# Mutating a nanobody against a nucleotidyltransferase domain

The target is a nucleotidyltransferase domain-containing protein from Hyphomicrobiaceae. The site is a helical surface bearing aromatic, aliphatic and acidic side chains.

Target sequence: MQRADVMHLIKKLEPSIRALGASSVYLFGSTARDEASESSDVDILVDRAAPERLGFPEFFELEELLETALGVDIDLVTREALHPVLKAEIEQTAIRVL

Starting nanobody: QVQLQESGGGLEQPGGSLRLSCATSGVDSYIASFGWYRQAPGKQRELVATFIGRTVPIYADFVEGRFTISRDNAKNTVYLQMNGLRPEDTAVYYCHAKVGDEATRRKFEYWGQGTQVTVSS

Predicted starting complex, target first:
């Protein structure tokens, strides 16, 4: 799935994404580099609107919303959940969508 | 132990209407999505409409405003009101739910047995 298509679909979902407690959404990985195949999962980084937002139920709903709308598997992570070894690289190369 | 039971399919004329129902039982966990897919002969199963948690319903583009999904939480039932039916809507319609398991943090999919919708040409 092409990066531009993913960004367009995510932008259409902005009100729903914010209602679930997300403040920012980024692409990383192969989709952000526009190197993804049709079968590639989409790597998505999300920030919480506030520390108490986007708990397990809202995170689960957000993941389902994005998978359903994009029609592909996604790997959804919060900034706090990034593996420490990769965090700096991902933060420097991620592409902001919202 | 989760079970989904569809009803309301049948034969209809172009431009007609049908209302599908799907009742759930055995769900004691969080329902992440609850809605409808369809499969026409020779085609892959495709989304029609679904609720994501408590958010606004999602519809496939081909629905074009003709179908409306609704939910009765007291009866654990989801409905699909189908108006403006076309021959290409002919398919088996499946109720679908994804249920979250908090202990494993995984989603599990459940499907009904399907209900046939046939729109004559």
């Amino acid at each position: 799935m092409q990066r531009a298509d993913v960004m367009h679909l995510i932008k259409k979902l902005e009100p729903s994404i914010r209602a679930l407690g997300a403040s920012s959404v980024y692409l990383f990985g192969s989709t952000a580099r526009d190197e993804a195949s049709e079968s590639s999962d989409v790597d998505i980084l999300v920030d919480r609107a506030a520390p108490e937002r986007l708990g397990f139920p809202e995170f689960f709903e957000l993941e389902e919303l994005l998978e359903t709308a994009l029609g592909v598997d996604i790997d959804l992570v919060t900034r706090e959940a990034l593996h420490p070894v990769l965090k700096a690289e991902i933060e420097q190369t991620a592409i902001r969508v919202l | 132990q989760v079970q989904l039971q569809e009803s309301g399919g049948g034969l209809e004329q172009p431009g007609g209407s049908l209302r599908l129902s799907c009742a759930t039982s055995g769900v004691d966990s969080y329902i992440a999505s609850f809605g409808w897919y369809r499969q026409a002969p020779g085609k892959q199963r495709e989304l029609v409409a679904t609720f994501i948690g408590r958010t606004v319903p999602i519809y496939a583009d081909f629905v074009e405003g003709r179908f409306t999904i609704s939910r009765d939480n007291a009866k654990n039932t989801v409905y699909l009101q189908m108006n403006g039916l076309r021959p290409e809507d002919t398919a088996v319609y499946y109720c679908h739910a994804k249920v979250g398991d908090e202990a494993t943090r995984r989603k599990f999919e459940y499907w009904g047995q399907g209900t046939q919708v046939t729109v004559s040409s």

All structures and effects on binding described here come from computation, and none from experiment. Residues are numbered sequentially along each chain, without an antibody numbering scheme. Each design is compared with the baseline, the best design so far, initially the starting nanobody.

## The three binding loops

What does I58S + E102Y + K107I do to the starting nanobody?

Prediction: A loss. The mutations shrink a CDR2 side chain and remove two CDR3 charges. Neither this design nor the start has a reliable placement on the target, so contacts cannot explain the difference. The baseline stays.

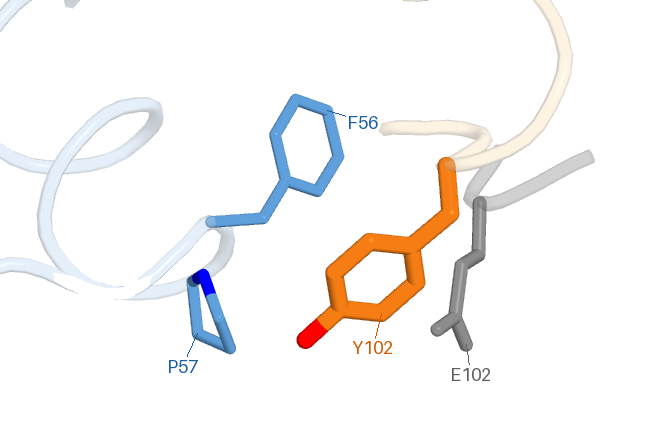
E102Y near target Phe56 and Pro57, with the old side chain gray, the new one orange and target residues blue. Here and below, any dashes link polar atoms that lie close in one sampled model; the text follows the consensus of the predictions, so the two can differ.

How does A32L + K107R fare?

Prediction: This is a better predicted binder and becomes the baseline. The nanobody now takes a defined position, with its CDR1 Leu32 against target Phe60 and Glu61. Its CDR3 Arg107 rests on target Glu63 and forms salt bridges with Glu64 and Glu67. Leucine suits an aromatic surface and arginine can span neighboring carboxylates, so either or both may help.

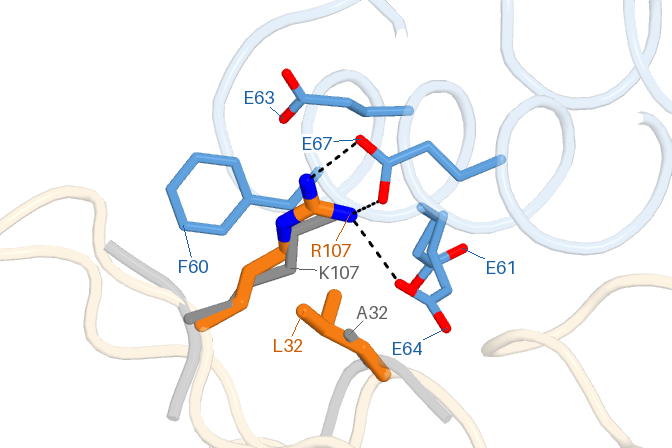
K107R and A32L with target Phe60, Glu61, Glu63, Glu64 and Glu67.

What follows from I52L + R107Y?

Prediction: A large loss, and the baseline stays. Binder Ile52, in CDR2, lies against target Glu61, Glu64 and Leu65, and leucine changes its branching. Tyrosine cannot make the salt bridges of binder Arg107. Either change could explain why the design has no dependable pose.

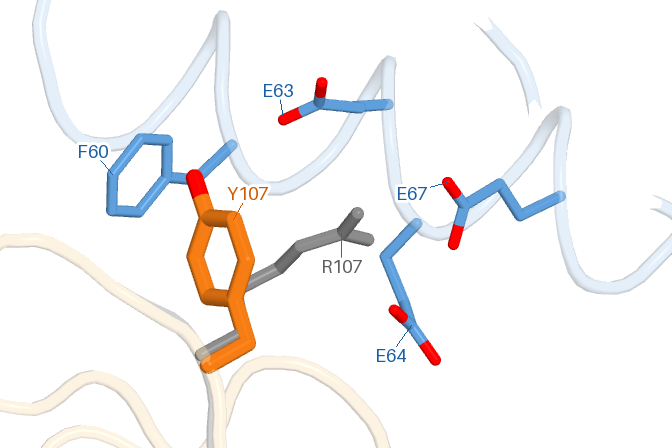
R107Y laid onto the earlier pose, near target Phe60, Glu63, Glu64 and Glu67.

What is the effect of L32W + I58V + D101Y?

Prediction: Binding is predicted to weaken sharply, so none is kept. Tryptophan may crowd the place of binder Leu32, while valine shortens binder Ile58, which covers target Leu65 and Thr68. Binder Asp101 only grazes target Phe60. The variant cannot be placed reliably, and the cause stays open.

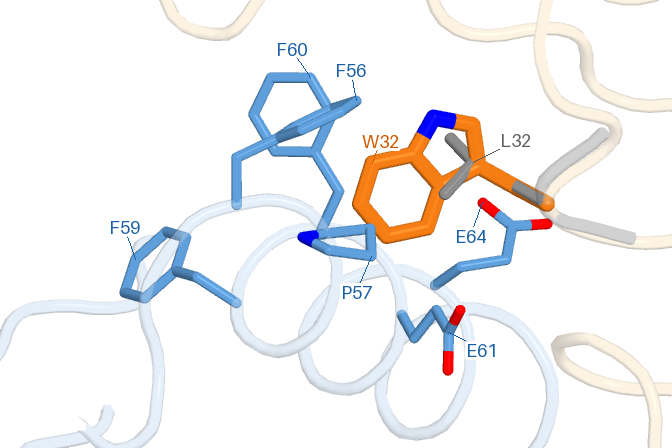
L32W laid onto the earlier pose, near target Phe60, Glu61 and Glu64.

How does Y30W + G53S + I58F compare?

Prediction: The modelled interface deteriorates greatly, and the baseline stands. Binder Tyr30 contacts target Pro57 and hydrogen-bonds to Glu61, which binder Gly53 just brushes. All three replacements add bulk, but with no settled pose none can be singled out.

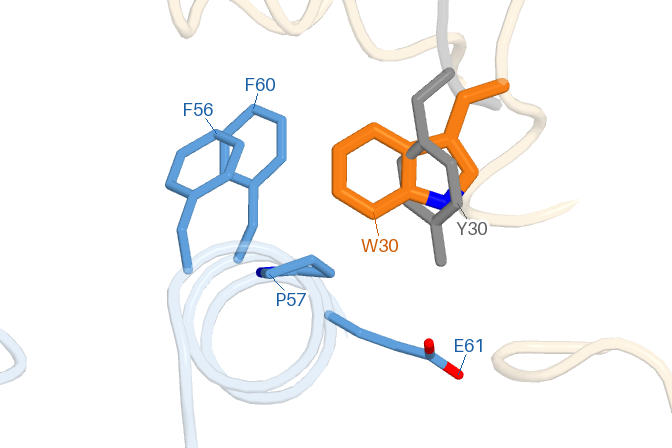
Y30W near target Phe56, Pro57, Phe60 and Glu61.

## Around the target's phenylalanines and glutamates

What does G100L do on its own?

Prediction: A gain, giving a new baseline. Binder Gly100, in CDR3, hardly reaches target Phe60, whereas leucine lies against both Phe56 and Phe60. Covering these rings with a nonpolar side chain is the likely benefit.

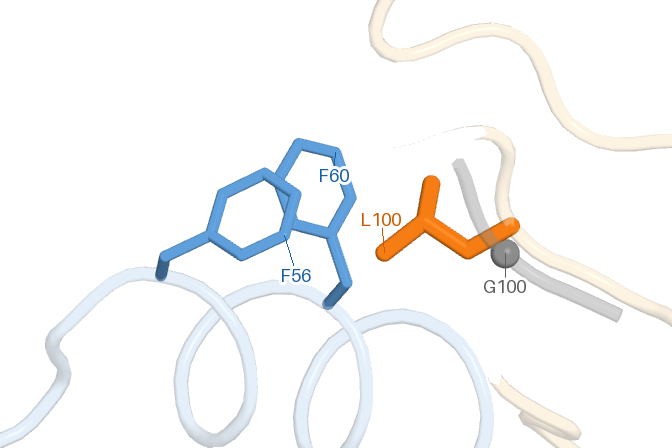
G100L beside target Phe56 and Phe60.

What happens with Y30K + S33I?

Prediction: This is a much poorer predicted binder and is dropped. Lysine replaces the ring that binder Tyr30 sets against target Pro57 and Glu61. Isoleucine removes the hydroxyl of binder Ser33, a CDR1 residue that hydrogen-bonds to target Glu64. No reliable pose remains to separate their effects.

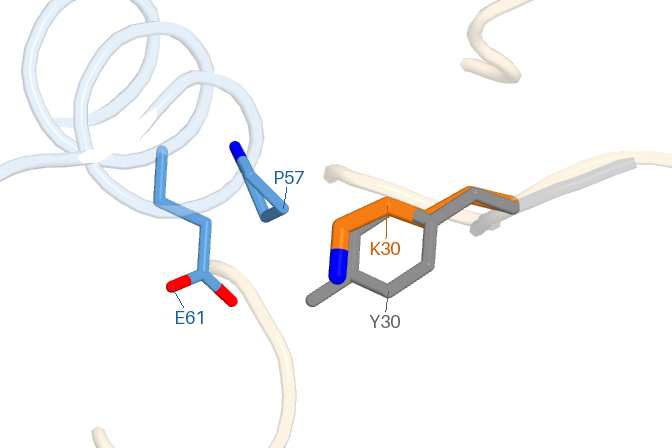
Y30K near target Pro57 and Glu61.

How does G53R + I58S + K98Y turn out?

Prediction: A large loss, leaving the baseline unchanged. Binder Lys98, in CDR3, forms salt bridges with target Glu64 and Glu67, which tyrosine cannot do. Serine also offers less nonpolar surface than binder Ile58, and arginine adds bulk at binder position 53. Any of these could leave the pose uncertain.

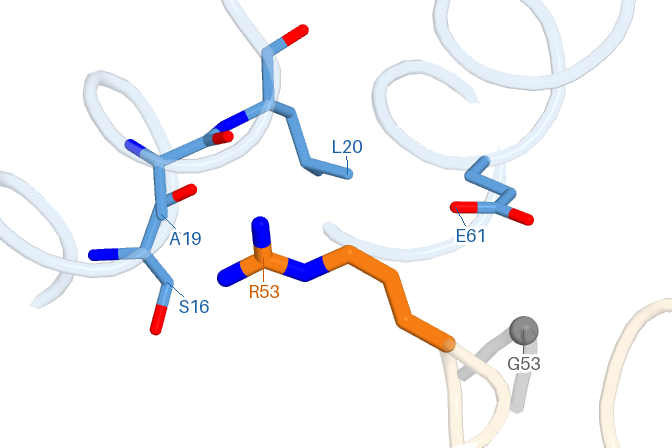
G53R laid onto the earlier pose, near target Ser16, Ala19, Leu20 and Glu61.

What comes of V56T + P57I + K98R?

Prediction: The modelled interface improves, and all three are carried forward. Binder Arg98 keeps the salt bridge to target Glu64 but lacks the one to Glu67. In CDR2, binder Thr56 grazes target Leu65 as well as Ser16, and binder position 57 still makes no lasting contact. Binder Ile58 gains target Ala69, while binder Ile52 leaves Glu61. The loop may sit better, but no single mutation can be credited.

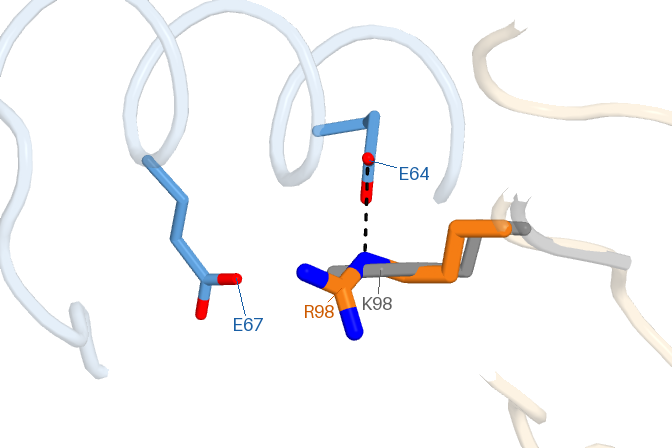
K98R beside target Glu64 and Glu67.

What does G53R + E102D do?

Prediction: It is predicted to weaken binding and is set aside. Binder Arg53 leans on target Glu61 without forming a salt bridge. The shorter binder Asp102 nearly loses the contact that Glu102 makes with target Phe56. That may outweigh the packing that binder Arg107 gains on target Phe60 and Glu63.

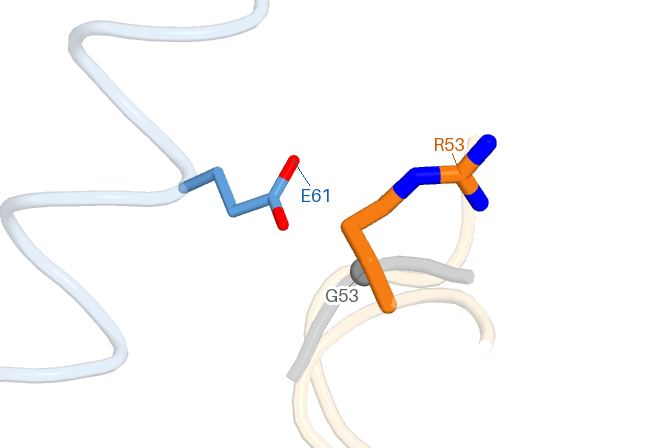
G53R beside target Glu61.

## The target helix from Phe56 to Ala69

How does S33F alone compare?

Prediction: A loss, so serine stays. Binder Phe33 still touches target Glu64 but cannot hydrogen-bond to it. That bond seems worth more than the added bulk, even though binder Arg107 gains contact with target Phe60.

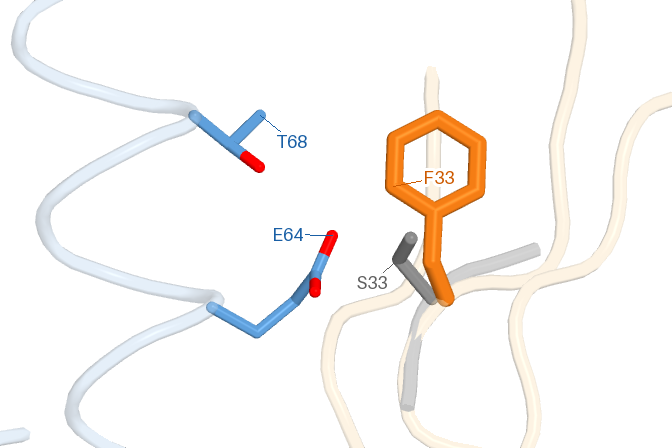
S33F near target Glu64 and Thr68.

What is the result of Y30G + F108V?

Prediction: The design is predicted to strengthen binding and becomes the baseline. Binder Gly30 gives up the tyrosine's contacts with target Pro57 and Glu61, hydrogen bond included. Binder position 108 has no persistent contact before or after. Binder Arg107 gains packing on target Phe60 and Glu63, while binder Ile58 leaves Leu65. A small repositioning may be responsible, and Tyr30 is evidently dispensable in this setting.

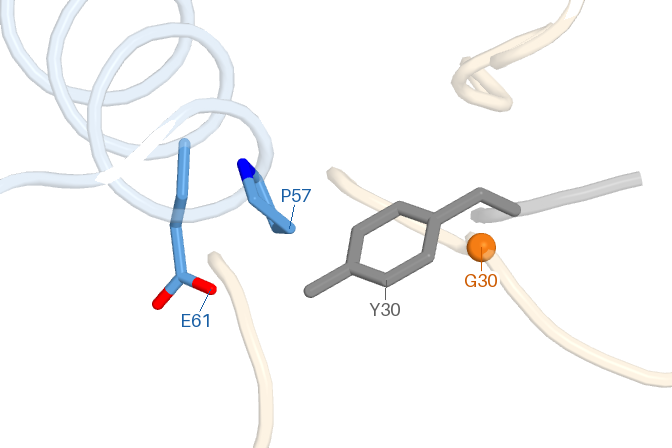
Y30G near target Pro57 and Glu61.

What about L32M + I58K?

Prediction: A large loss, and neither is kept. Binder Leu32 now fits against target Phe60, Glu61 and Glu64, and binder Ile58 against Thr68 and Ala69. Methionine is more flexible than leucine, and lysine brings charge to an uncharged patch. Either might account for the lack of a trustworthy pose.

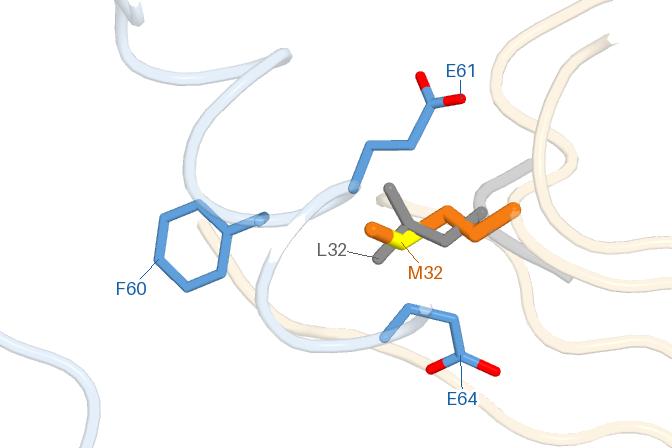
L32M near target Phe60, Glu61 and Glu64.

How does G53A + R105E fare?

Prediction: This is a poorer predicted binder, and the baseline holds. Binder Arg105, in CDR3, lies against both target Phe56 and Phe60, but glutamate reaches only Phe56 and adds negative charge near an acidic surface. Binder Ala53 makes fuller contact with target Glu61, though it could also contribute to the loss.

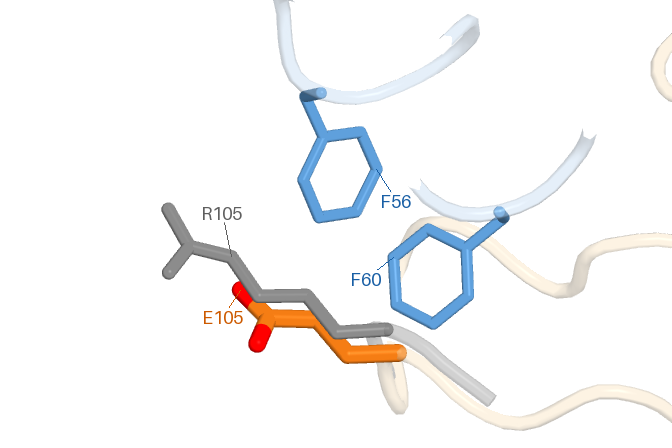
R105E beside target Phe56 and Phe60.

What follows from L32I + S33Y + R107K?

Prediction: The modelled interface deteriorates severely, so the design is discarded. Isoleucine reshapes binder Leu32, and tyrosine replaces the small hydrogen-bond donor Ser33. Lysine keeps the charge of binder Arg107 but lacks the broad guanidinium group that bridges target Glu63, Glu64 and Glu67. With no clear pose, their shares are unknown.

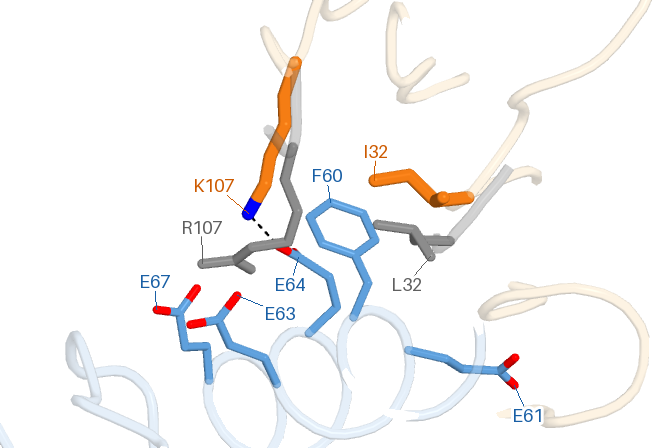
R107K and L32I near target Phe60, Glu61, Glu63, Glu64 and Glu67.

What does L32R do by itself?

Prediction: A large loss, so leucine stays. Binder Arg32 touches only target Glu64, without a salt bridge. Binder Leu100 and Arg107 lose target Phe60, and binder Arg105 loses Phe56. New contacts of binder Ile58 with target Leu65 and binder Asp61 with target Lys12 do not compensate. Leucine's fit appears to support the packing across the aromatic patch.

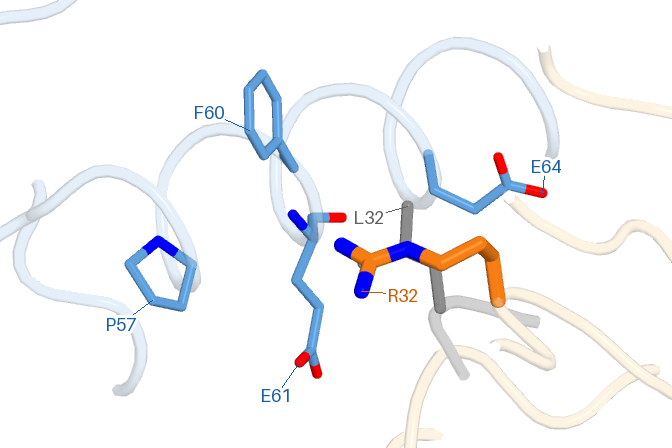
L32R near target Pro57, Phe60, Glu61 and Glu64.

## CDR2 and the target's Glu64 region

How does G53P + R98Q compare?

Prediction: Binding is predicted to weaken greatly, and the baseline remains. Neutral glutamine cannot reproduce the salt bridge from binder Arg98 to target Glu64, and proline restricts the backbone at binder Gly53. Either could explain why no reliable pose emerges.

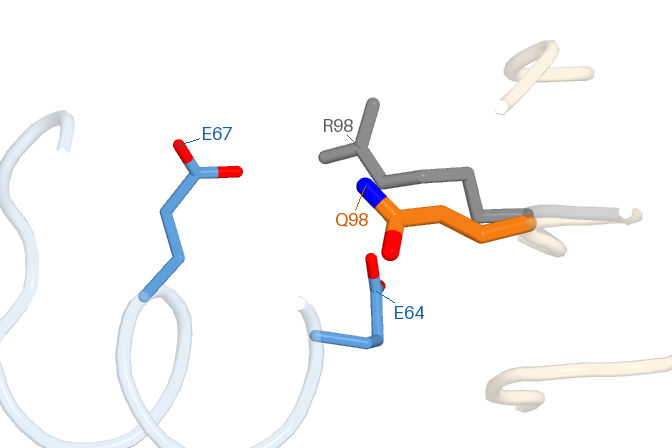
R98Q laid onto the earlier pose, near target Glu64 and Glu67.

What does G53L do alone?

Prediction: This is a far poorer predicted binder, so glycine stays. Binder Leu53 presses on target Glu61, which glycine only skims, and the contacts alone do not explain the loss. Every design with a side chain here loses, suggesting that the loop needs glycine's small size or backbone freedom.

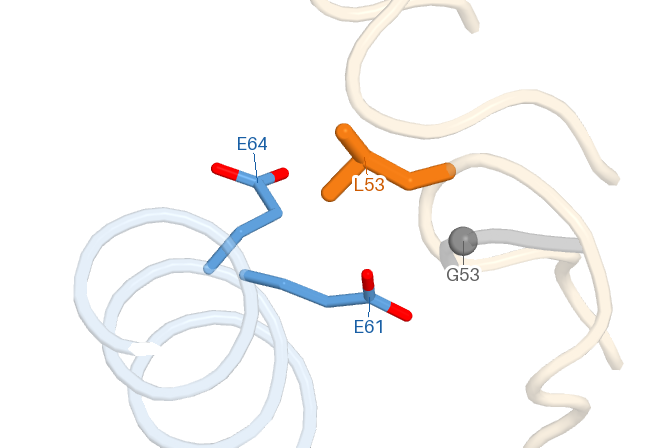
G53L near target Glu61 and Glu64.

What is the effect of I52T + I58T?

Prediction: A large loss, and neither is carried forward. Binder Thr52 keeps target Glu64 and Leu65 but loses Thr68. Binder Thr58 keeps target Thr68 but loses Ala69. Threonine is branched like isoleucine yet smaller and polar, so the pair probably covers this end of the helix less well.

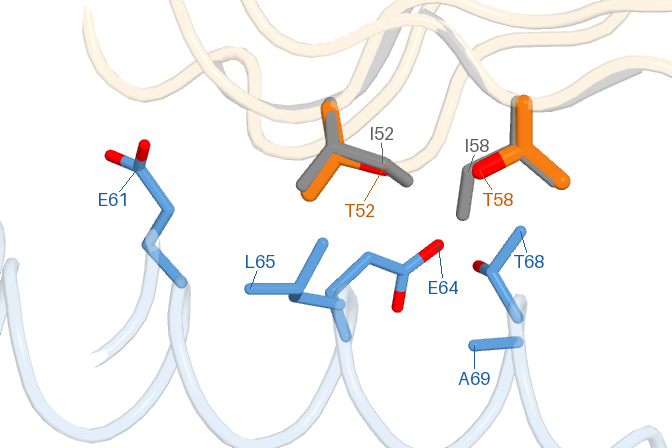
I52T and I58T near target Glu64, Leu65, Thr68 and Ala69.

## What the target wants from a binder

The best design carries Y30G + A32L + V56T + P57I + K98R + G100L + K107R + F108V. It is a far better predicted binder than the start, with a confidently modelled interface.

Final nanobody: QVQLQESGGGLEQPGGSLRLSCATSGVDSGILSFGWYRQAPGKQRELVATFIGRTTIIYADFVEGRFTISRDNAKNTVYLQMNGLRPEDTAVYYCHARVLDEATRRRVEYWGQGTQVTVSS

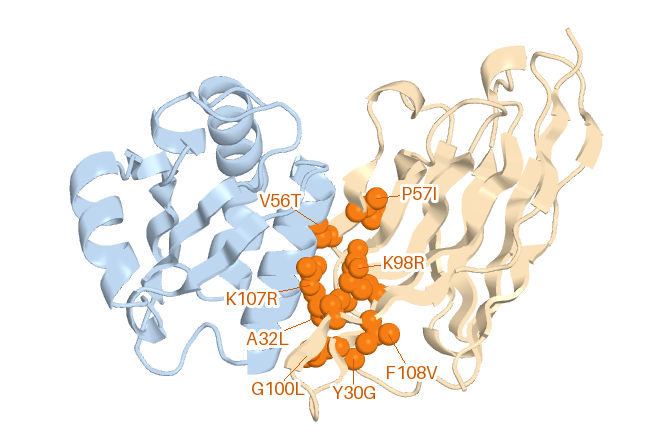
The final complex, with the target pale blue, the binder pale orange and side chains that differ from the start as orange spheres.

The predictions favor covering the target's aromatic patch, with binder Leu32 and Leu100 on Phe60, binder Glu102 on Phe56, and binder Arg105 on both. At the target's acidic cluster they favor positive charge, with binder Arg107 bridging Glu63, Glu64 and Glu67 and binder Arg98 pairing with Glu64. The small hydroxyl side chain of binder Ser33 adds a hydrogen bond to that same glutamate. Farther along the helix, they favor nonpolar isoleucines at binder positions 52 and 58, over target Leu65, Thr68 and Ala69.

The single mutations argue against arginine at binder position 32, phenylalanine at 33 and leucine in place of Gly53. The combined mutations suggest, less directly, avoiding any side chain at binder position 53, the loss of positive charge at 98, 105 or 107, and smaller or polar residues at 52 and 58.